A minibinder against the bacterial UPF0102 protein A2776_01395

Target sequence: MRIVNPVAVLGENFACEYLKNKKYKIIERNFRKKYEEIDIIAVQGSTLVFIEVKARTSGSFGSPFEGISSSKLRHLVQLAQFYKLLHPNLPDNMRIDAIGVTWSNNNNPQIEHLENISGF

Starting binder sequence: SIEKFIKAYEETRAQILSTVSILKYQLKTGTSKFSKKELKYEIKYLETFADMLKETIEELKKKQ

Co-folded model of the target and the binder:
Amino acid sequence: MRIVNPVAVLGENFACEYLKNKKYKIIERNFRKKYEEIDIIAVQGSTLVFIEVKARTSGSFGSPFEGISSSKLRHLVQLAQFYKLLHPNLPDNMRIDAIGVTWSNNNNPQIEHLENISGF
Amino acid sequence: SIEKFIKAYEETRAQILSTVSILKYQLKTGTSKFSKKELKYEIKYLETFADMLKETIEELKKKQ
Repeated sequence: MRIVNPVAVLGENFACEYLKNKKYKIIERNFRKKYEEIDIIAVQGSTLVFIEVKARTSGSFGSPFEGISSSKLRHLVQLAQFYKLLHPNLPDNMRIDAIGVTWSNNNNPQIEHLENISGF
Repeated sequence: SIEKFIKAYEETRAQILSTVSILKYQLKTGTSKFSKKELKYEIKYLETFADMLKETIEELKKKQ
């Protein structure tokens, strides 16, 4: 059992810097309601983007995104809609993305960015 | 850029060390829902991770 996952913390920080390099404006991180969380909330142009981050240190086969279930996506959609209601001045066009960050054998991780992984 | 990677590692190390401080306080005061054995294991793990990040940061700064 792990009280905190430092690889996940590192992955979120890397995803944030990646998004800033791509000219996203970071609005908020770790937005929580009860037991659900959105890792990163950002604006790209006129689109409000909600980002799920998956980080790992394994070189194993498979996608870092395999752990994003349909139940998780439903919760992300609901939480994103709630966030927009709280912030009516943010853009109406909304998107959910996933960012995977994988460390293999060096200090330079592989970053994979999947846009629009769920509809509203 | 290499500077933004260093920043991500530095922020992570700072966050981990802050968590370690909280866990050490909980260990001393007995105020955690986790056992003392679990707390000691997690503290050691996190301190080891933070040391590894420090080495990574130092190596990246040499490449600048």

All structures and effects on binding described here were predicted by computer, not measured.

The first design replaced binder Ser1 with His at the N-terminus, Phe5 with Trp in helix 1 and Phe49 with Ile in helix 2. It was a poorer predicted binder than the starting design, which remained the current lead. Trp5 kept the packing on target Phe14 and also reached Pro109 and Ile111, while His1 made no steady contact. Ile49 held target Pro6 but lost Val7, and binder Leu46 also left Pro6. The thinner helix 2 packing may have been responsible, but no replacement was isolated.

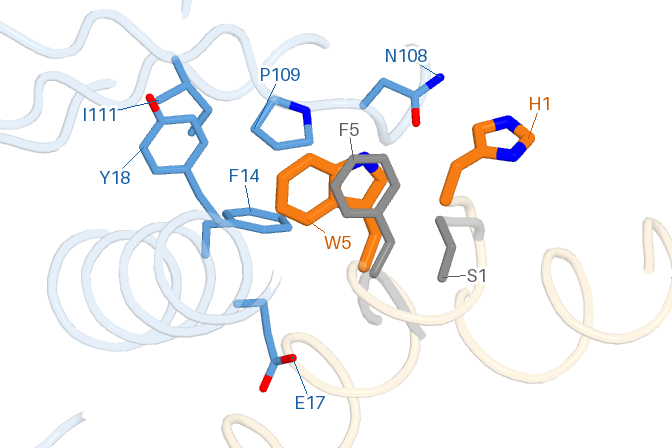
Phe5 to Trp and Ser1 to His near target Phe14, Pro109 and Ile111, with old side chains gray, new ones orange and target residues blue. These views use one predicted model apiece and draw its polar contacts as dashes; a bond that most other predictions lack is treated as absent in the text.

Binder Ala8 to Phe in helix 1 was combined with Tyr45 to Arg and Phe49 to Leu in helix 2. Predicted affinity fell sharply, and the complex could not be modelled reliably. The original residues had packed on target Asn13 and Phe14, Arg2 and Pro6, and Pro6 and Val7, respectively. Crowding at position 8, repulsion from target Arg2 or loss of the Phe49 ring could each have contributed.

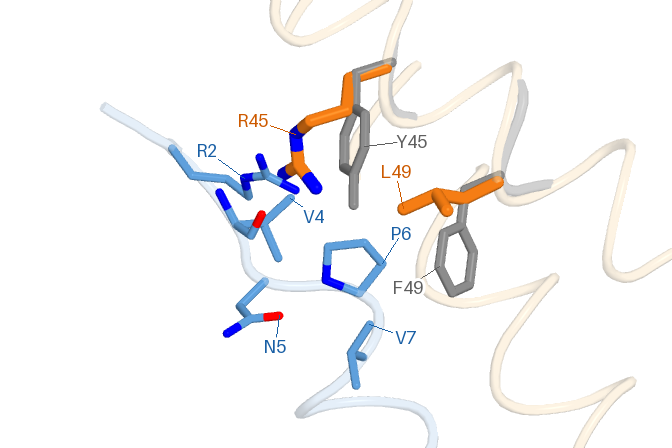
Phe49 to Leu and Tyr45 to Arg, overlaid on the earlier pose, near target Arg2, Pro6 and Val7.

Changing binder Glu42 to Ile in helix 2 was expected to hurt considerably. Glu42 had packed on target Arg2 and Ile3 and hydrogen-bonded to the backbone of Ile3 and Val4. Ile42 kept only the packing on Ile3. Its hydrocarbon side chain could not form hydrogen bonds, which probably loosened the hold on the target's N-terminal tail.

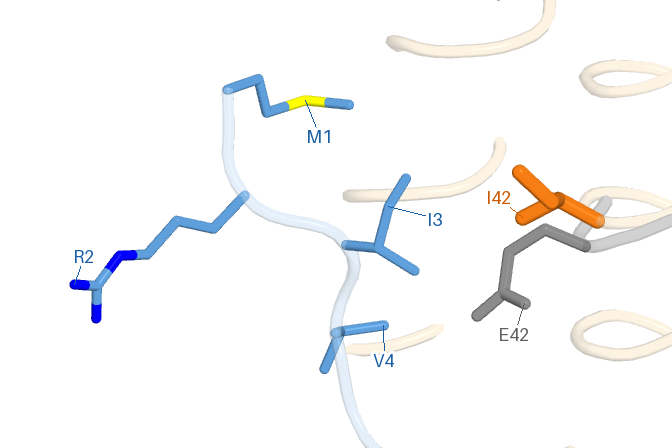
Glu42 to Ile beside target Met1, Arg2, Ile3 and Val4.

Binder Thr12 to Ile, in helix 1, was far inferior by the score and left the binder's placement uncertain. Thr12 had packed on target Val9 and Leu10 while hydrogen-bonding to Asn13. Ile is larger and has no hydroxyl, so both fit and hydrogen bonding may have suffered.

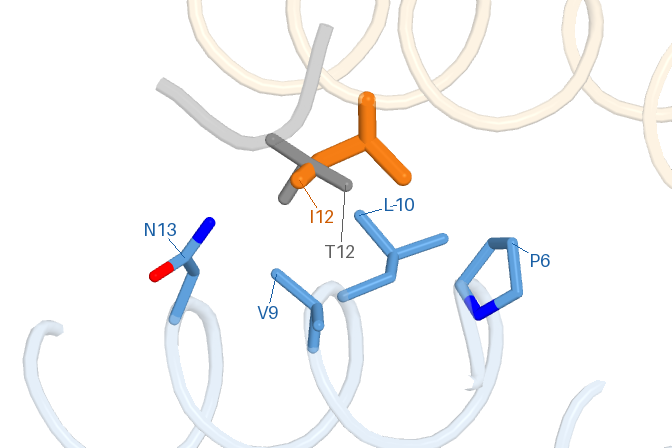
Thr12 to Ile among target Pro6, Val9, Leu10 and Asn13.

With binder Leu39 to Thr in helix 2, predicted affinity was essentially unchanged, and the starting design stayed the current lead. Leu39 had only grazed target Ile3, and Thr39 made no lasting contact, so there was apparently little to lose.

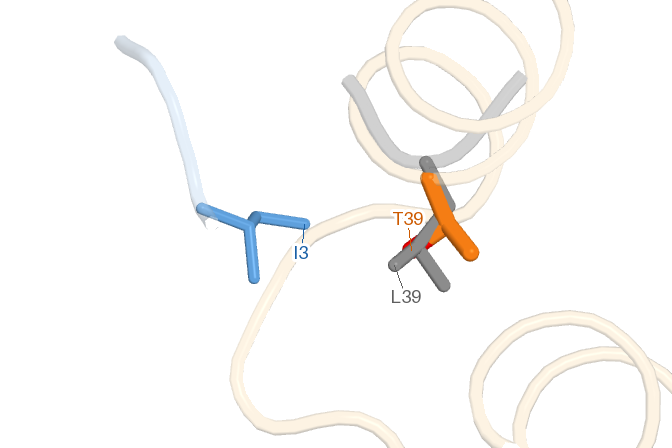
Leu39 to Thr near target Ile3.

Binder Tyr45 to Glu, also in helix 2, was predicted to stabilize the complex, and this design became the current lead. Tyr45 had packed on target Arg2 and Pro6, whereas Glu45 merely brushed Arg2. Elsewhere, binder Phe5 gained target Asn108 and Pro109, and binder Lys4 lost target Asn21. A negative charge near Arg2 may have been favorable, although the contacts did not clearly explain the gain.

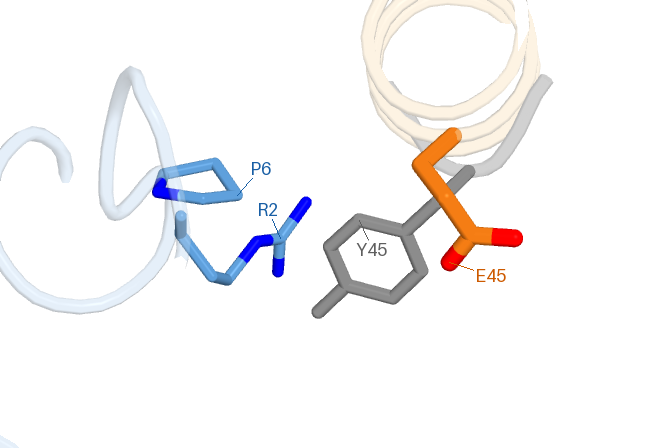
Tyr45 to Glu beside target Arg2 and Pro6.

The next design combined binder Thr19 to Ile in helix 1 with Glu38 to Asp and Glu42 to Asn in helix 2. It was a better predicted binder and took over as the current lead. Ile19 packed on target Val4, which Thr19 had scarcely reached. Where Glu38 had no steady contact, Asp38 packed on target Met1 and hydrogen-bonded to its backbone.

In the preceding lead, Glu42 had formed a salt bridge with target Arg2 and a hydrogen bond to the Val4 backbone. Asn42 instead bonded to the backbone of Met1 and Ile3 and packed on Arg2 and Ile3. Short polar side chains seemed to suit the tail's exposed backbone, but the credit could not be divided among the replacements.

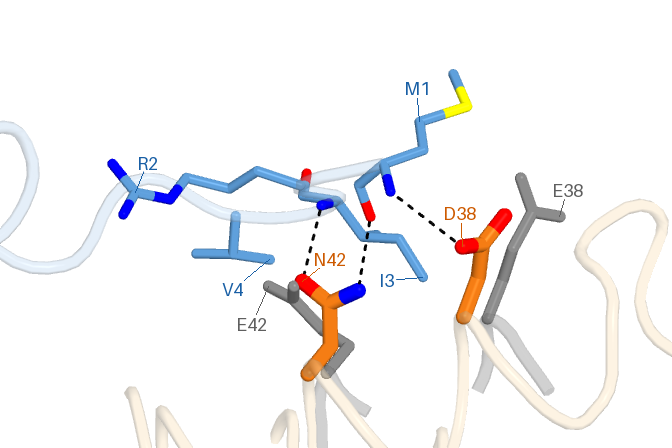
Glu42 to Asn and Glu38 to Asp along target Met1, Arg2, Ile3 and Val4.

Binder Phe49 to Leu, now on its own, was predicted to destabilize the complex strongly. Like Ile49 earlier, Leu49 kept target Pro6 but lost Val7. Binder Tyr9 also lost its hydrogen bond to target Trp103, and binder Thr12 its packing on target Val9. The aromatic ring seemed to cover a surface that the smaller side chains could not, perhaps helping to seat helix 1 as well.

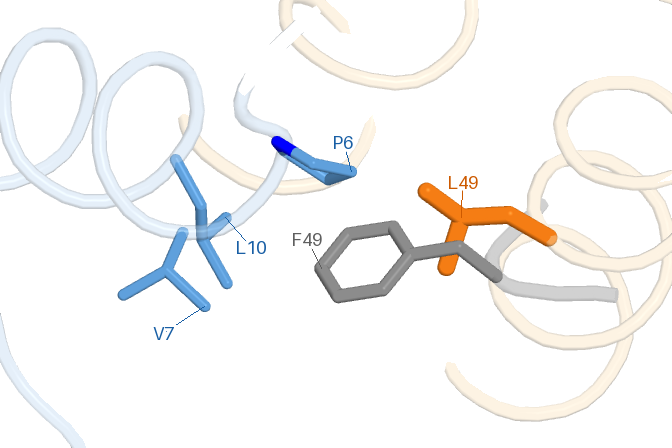
Phe49 to Leu near target Pro6, Val7 and Leu10.

Replacing binder Tyr9 with Glu in helix 1 gave a much poorer predicted binder with no dependable binding mode. Tyr9 had packed on target Leu10, Phe14 and Asn107 and hydrogen-bonded to Trp103 and the Asn107 backbone. Glu removed the ring and probably brought a charge into a largely nonpolar site.

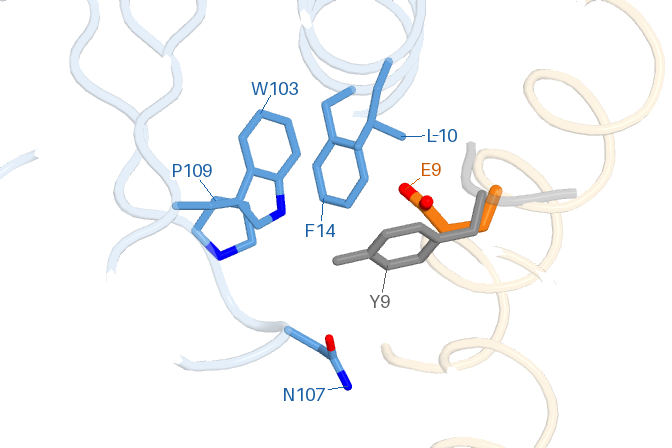
Tyr9 to Glu, overlaid on the earlier pose, among target Leu10, Phe14, Trp103 and Asn107.

Predicted affinity dropped steeply when binder Thr56 in helix 2 became Ile. Thr56 had packed on target Asn107, while Ile56 made only glancing contact with Trp103, Asn106 and Asn107. Binder Phe49 gained target Leu10, and binder Lys7 left target Glu17. A larger nonpolar group may have fitted poorly against the asparagine-rich loop, though these modest shifts hardly explained the size of the loss.

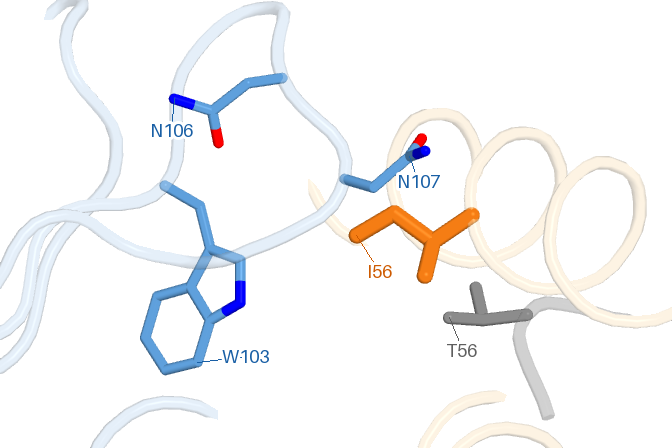
Thr56 to Ile beside target Trp103, Asn106 and Asn107.

Binder Lys7 to Val and Ile19 to Leu in helix 1 were tried with Phe34 to Leu in the loop between the helices. The combination was expected to hurt greatly, and its position on the target was unresolved. Lys7 had packed on target Glu17, though close to the like-charged Lys20. Ile19 had packed on target Val4, and Phe34 on Met1 and Ile3. Weaker packing on the tail, or valine's low helix propensity, might have mattered, but the effects could not be separated.

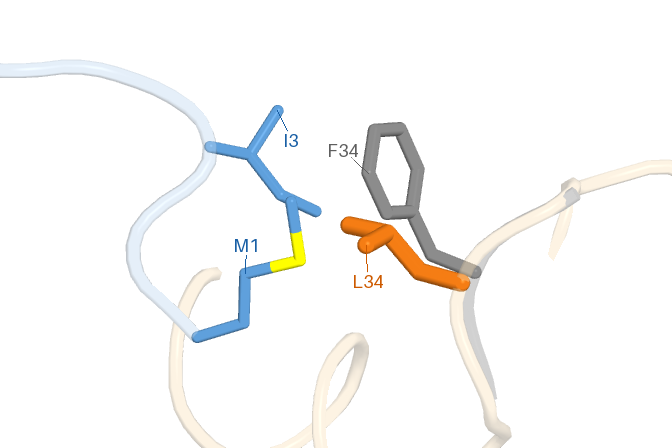
Phe34 to Leu, overlaid on the earlier pose, near target Met1 and Ile3.

Binder Tyr9 to Asn was far inferior to the current lead by the score, and no trustworthy complex emerged. Since neutral Asn fared much as Glu had, charge alone was an unlikely explanation. Both lacked the ring that covered target Leu10 and Phe14 and carried a hydroxyl toward Trp103 and Asn107.

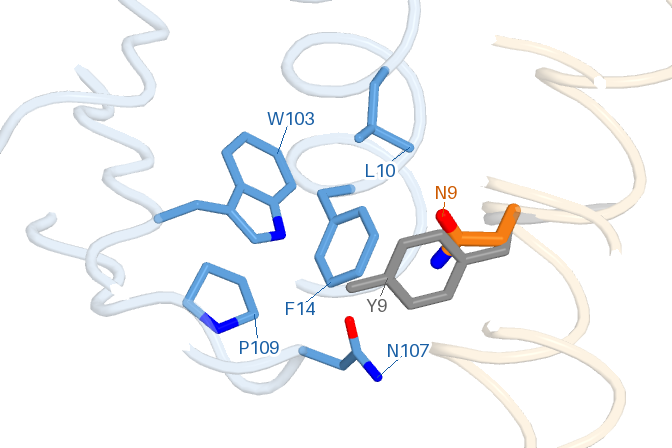
Tyr9 to Asn, overlaid on the earlier pose, among target Leu10, Phe14, Trp103 and Asn107.

With binder Ala8 to Ile in helix 1, predicted affinity rose, making this design the current lead. Ile8 retained alanine's packing on target Asn13 and Phe14 and extended to Glu17, suggesting that it filled spare room. Binder Lys4 gained a salt bridge to Glu17, and binder Leu60 packed on target Asn107. Binder Lys7 left both Glu17 and the like-charged target Lys20, and binder Glu11 left Asn13.

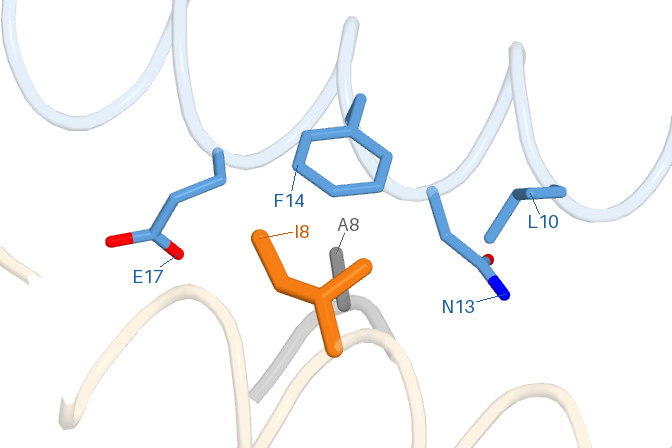
Ala8 to Ile against target Asn13, Phe14 and Glu17.

Binder Phe34 to Trp, in the loop, was about level by the score and was not kept. Trp34 packed on target Ile3 but lost the contact with Met1. The site seemed to tolerate a larger ring without benefiting from it.

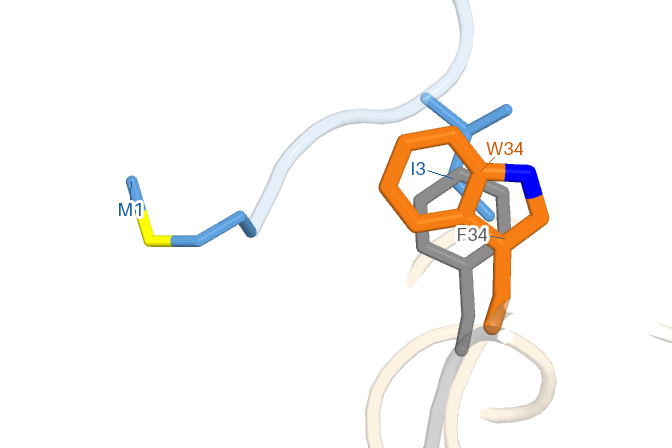
Phe34 to Trp beside target Met1 and Ile3.

Binder Thr12 to Ile was repeated on the current lead. It was again predicted to destabilize the complex severely, with no reliable placement. The same result in a different background supported the inference that the site formed by target Val9, Leu10 and Asn13 preferred a small side chain with a hydroxyl.

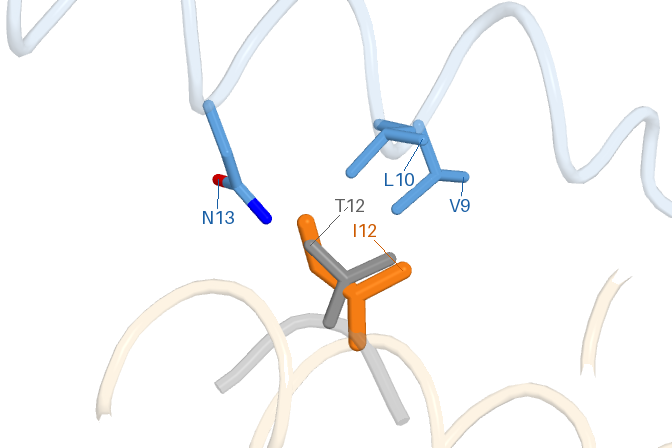
Thr12 to Ile among target Val9, Leu10 and Asn13.

Returning binder Asp38 to Glu in helix 2 was expected to make little difference, and the current lead was retained. Glu38 still packed on target Met1 but lost the hydrogen bond to its backbone. That bond thus appeared dispensable, pointing to Ile19, Asn42 or both as the likelier source of the earlier combined gain.

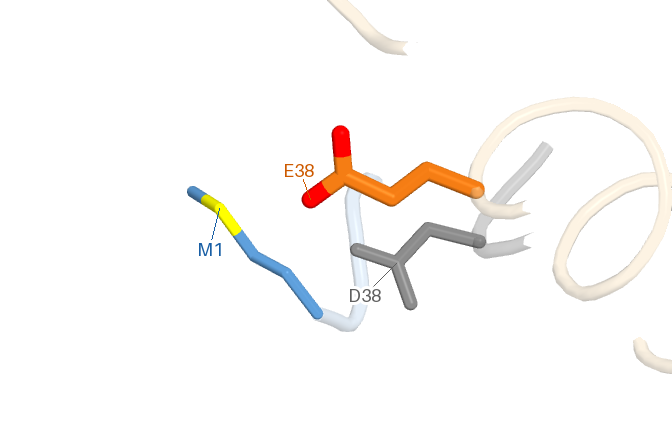
Asp38 to Glu beside target Met1.

The best design overall carried Ala8 to Ile, Thr19 to Ile, Glu38 to Asp, Glu42 to Asn and Tyr45 to Glu. It was a far better predicted binder than the starting design, with a confidently modelled interface.

Final binder sequence: SIEKFIKIYEETRAQILSIVSILKYQLKTGTSKFSKKDLKYNIKELETFADMLKETIEELKKKQ

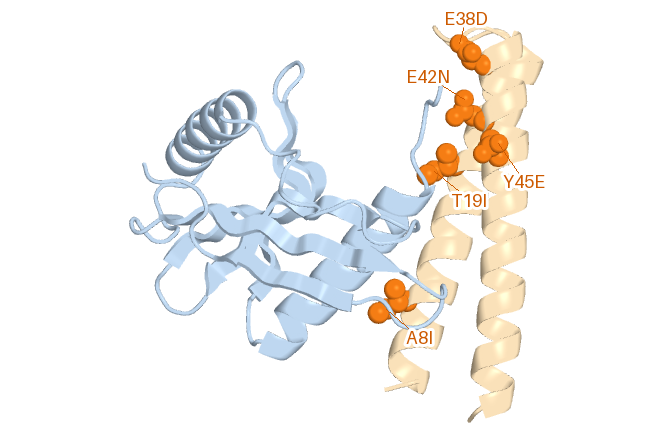
The whole final complex, with the target pale blue, the binder pale orange and the side chains that differ from the start as orange spheres.

The predictions favored a binder that covered the target's helix from Pro6 to Glu17 while holding its N-terminal tail. Binder position 9 called for Tyr, combining packing on target Leu10 and Phe14 with hydrogen bonds to Trp103 and Asn107. Position 49 called for Phe over target Pro6 and Val7. Small, polar Thr was preferred at position 12, by target Asn13, and at 56, by target Asn107, while position 8 benefited from the added bulk of Ile.

Along the target's tail, the predictions favored a polar side chain able to bond to the backbone at binder position 42, with Asn there accompanied by Ile19 against target Val4. Glu was preferred to Tyr at position 45, near target Arg2. The binder tolerated Phe or Trp at 34, Asp or Glu at 38, and Leu or Thr at 39. The replacements to avoid, by these predictions, were those that removed the ring at binder position 9 or 49, or put Ile in place of the polar side chain at 12, 42 or 56.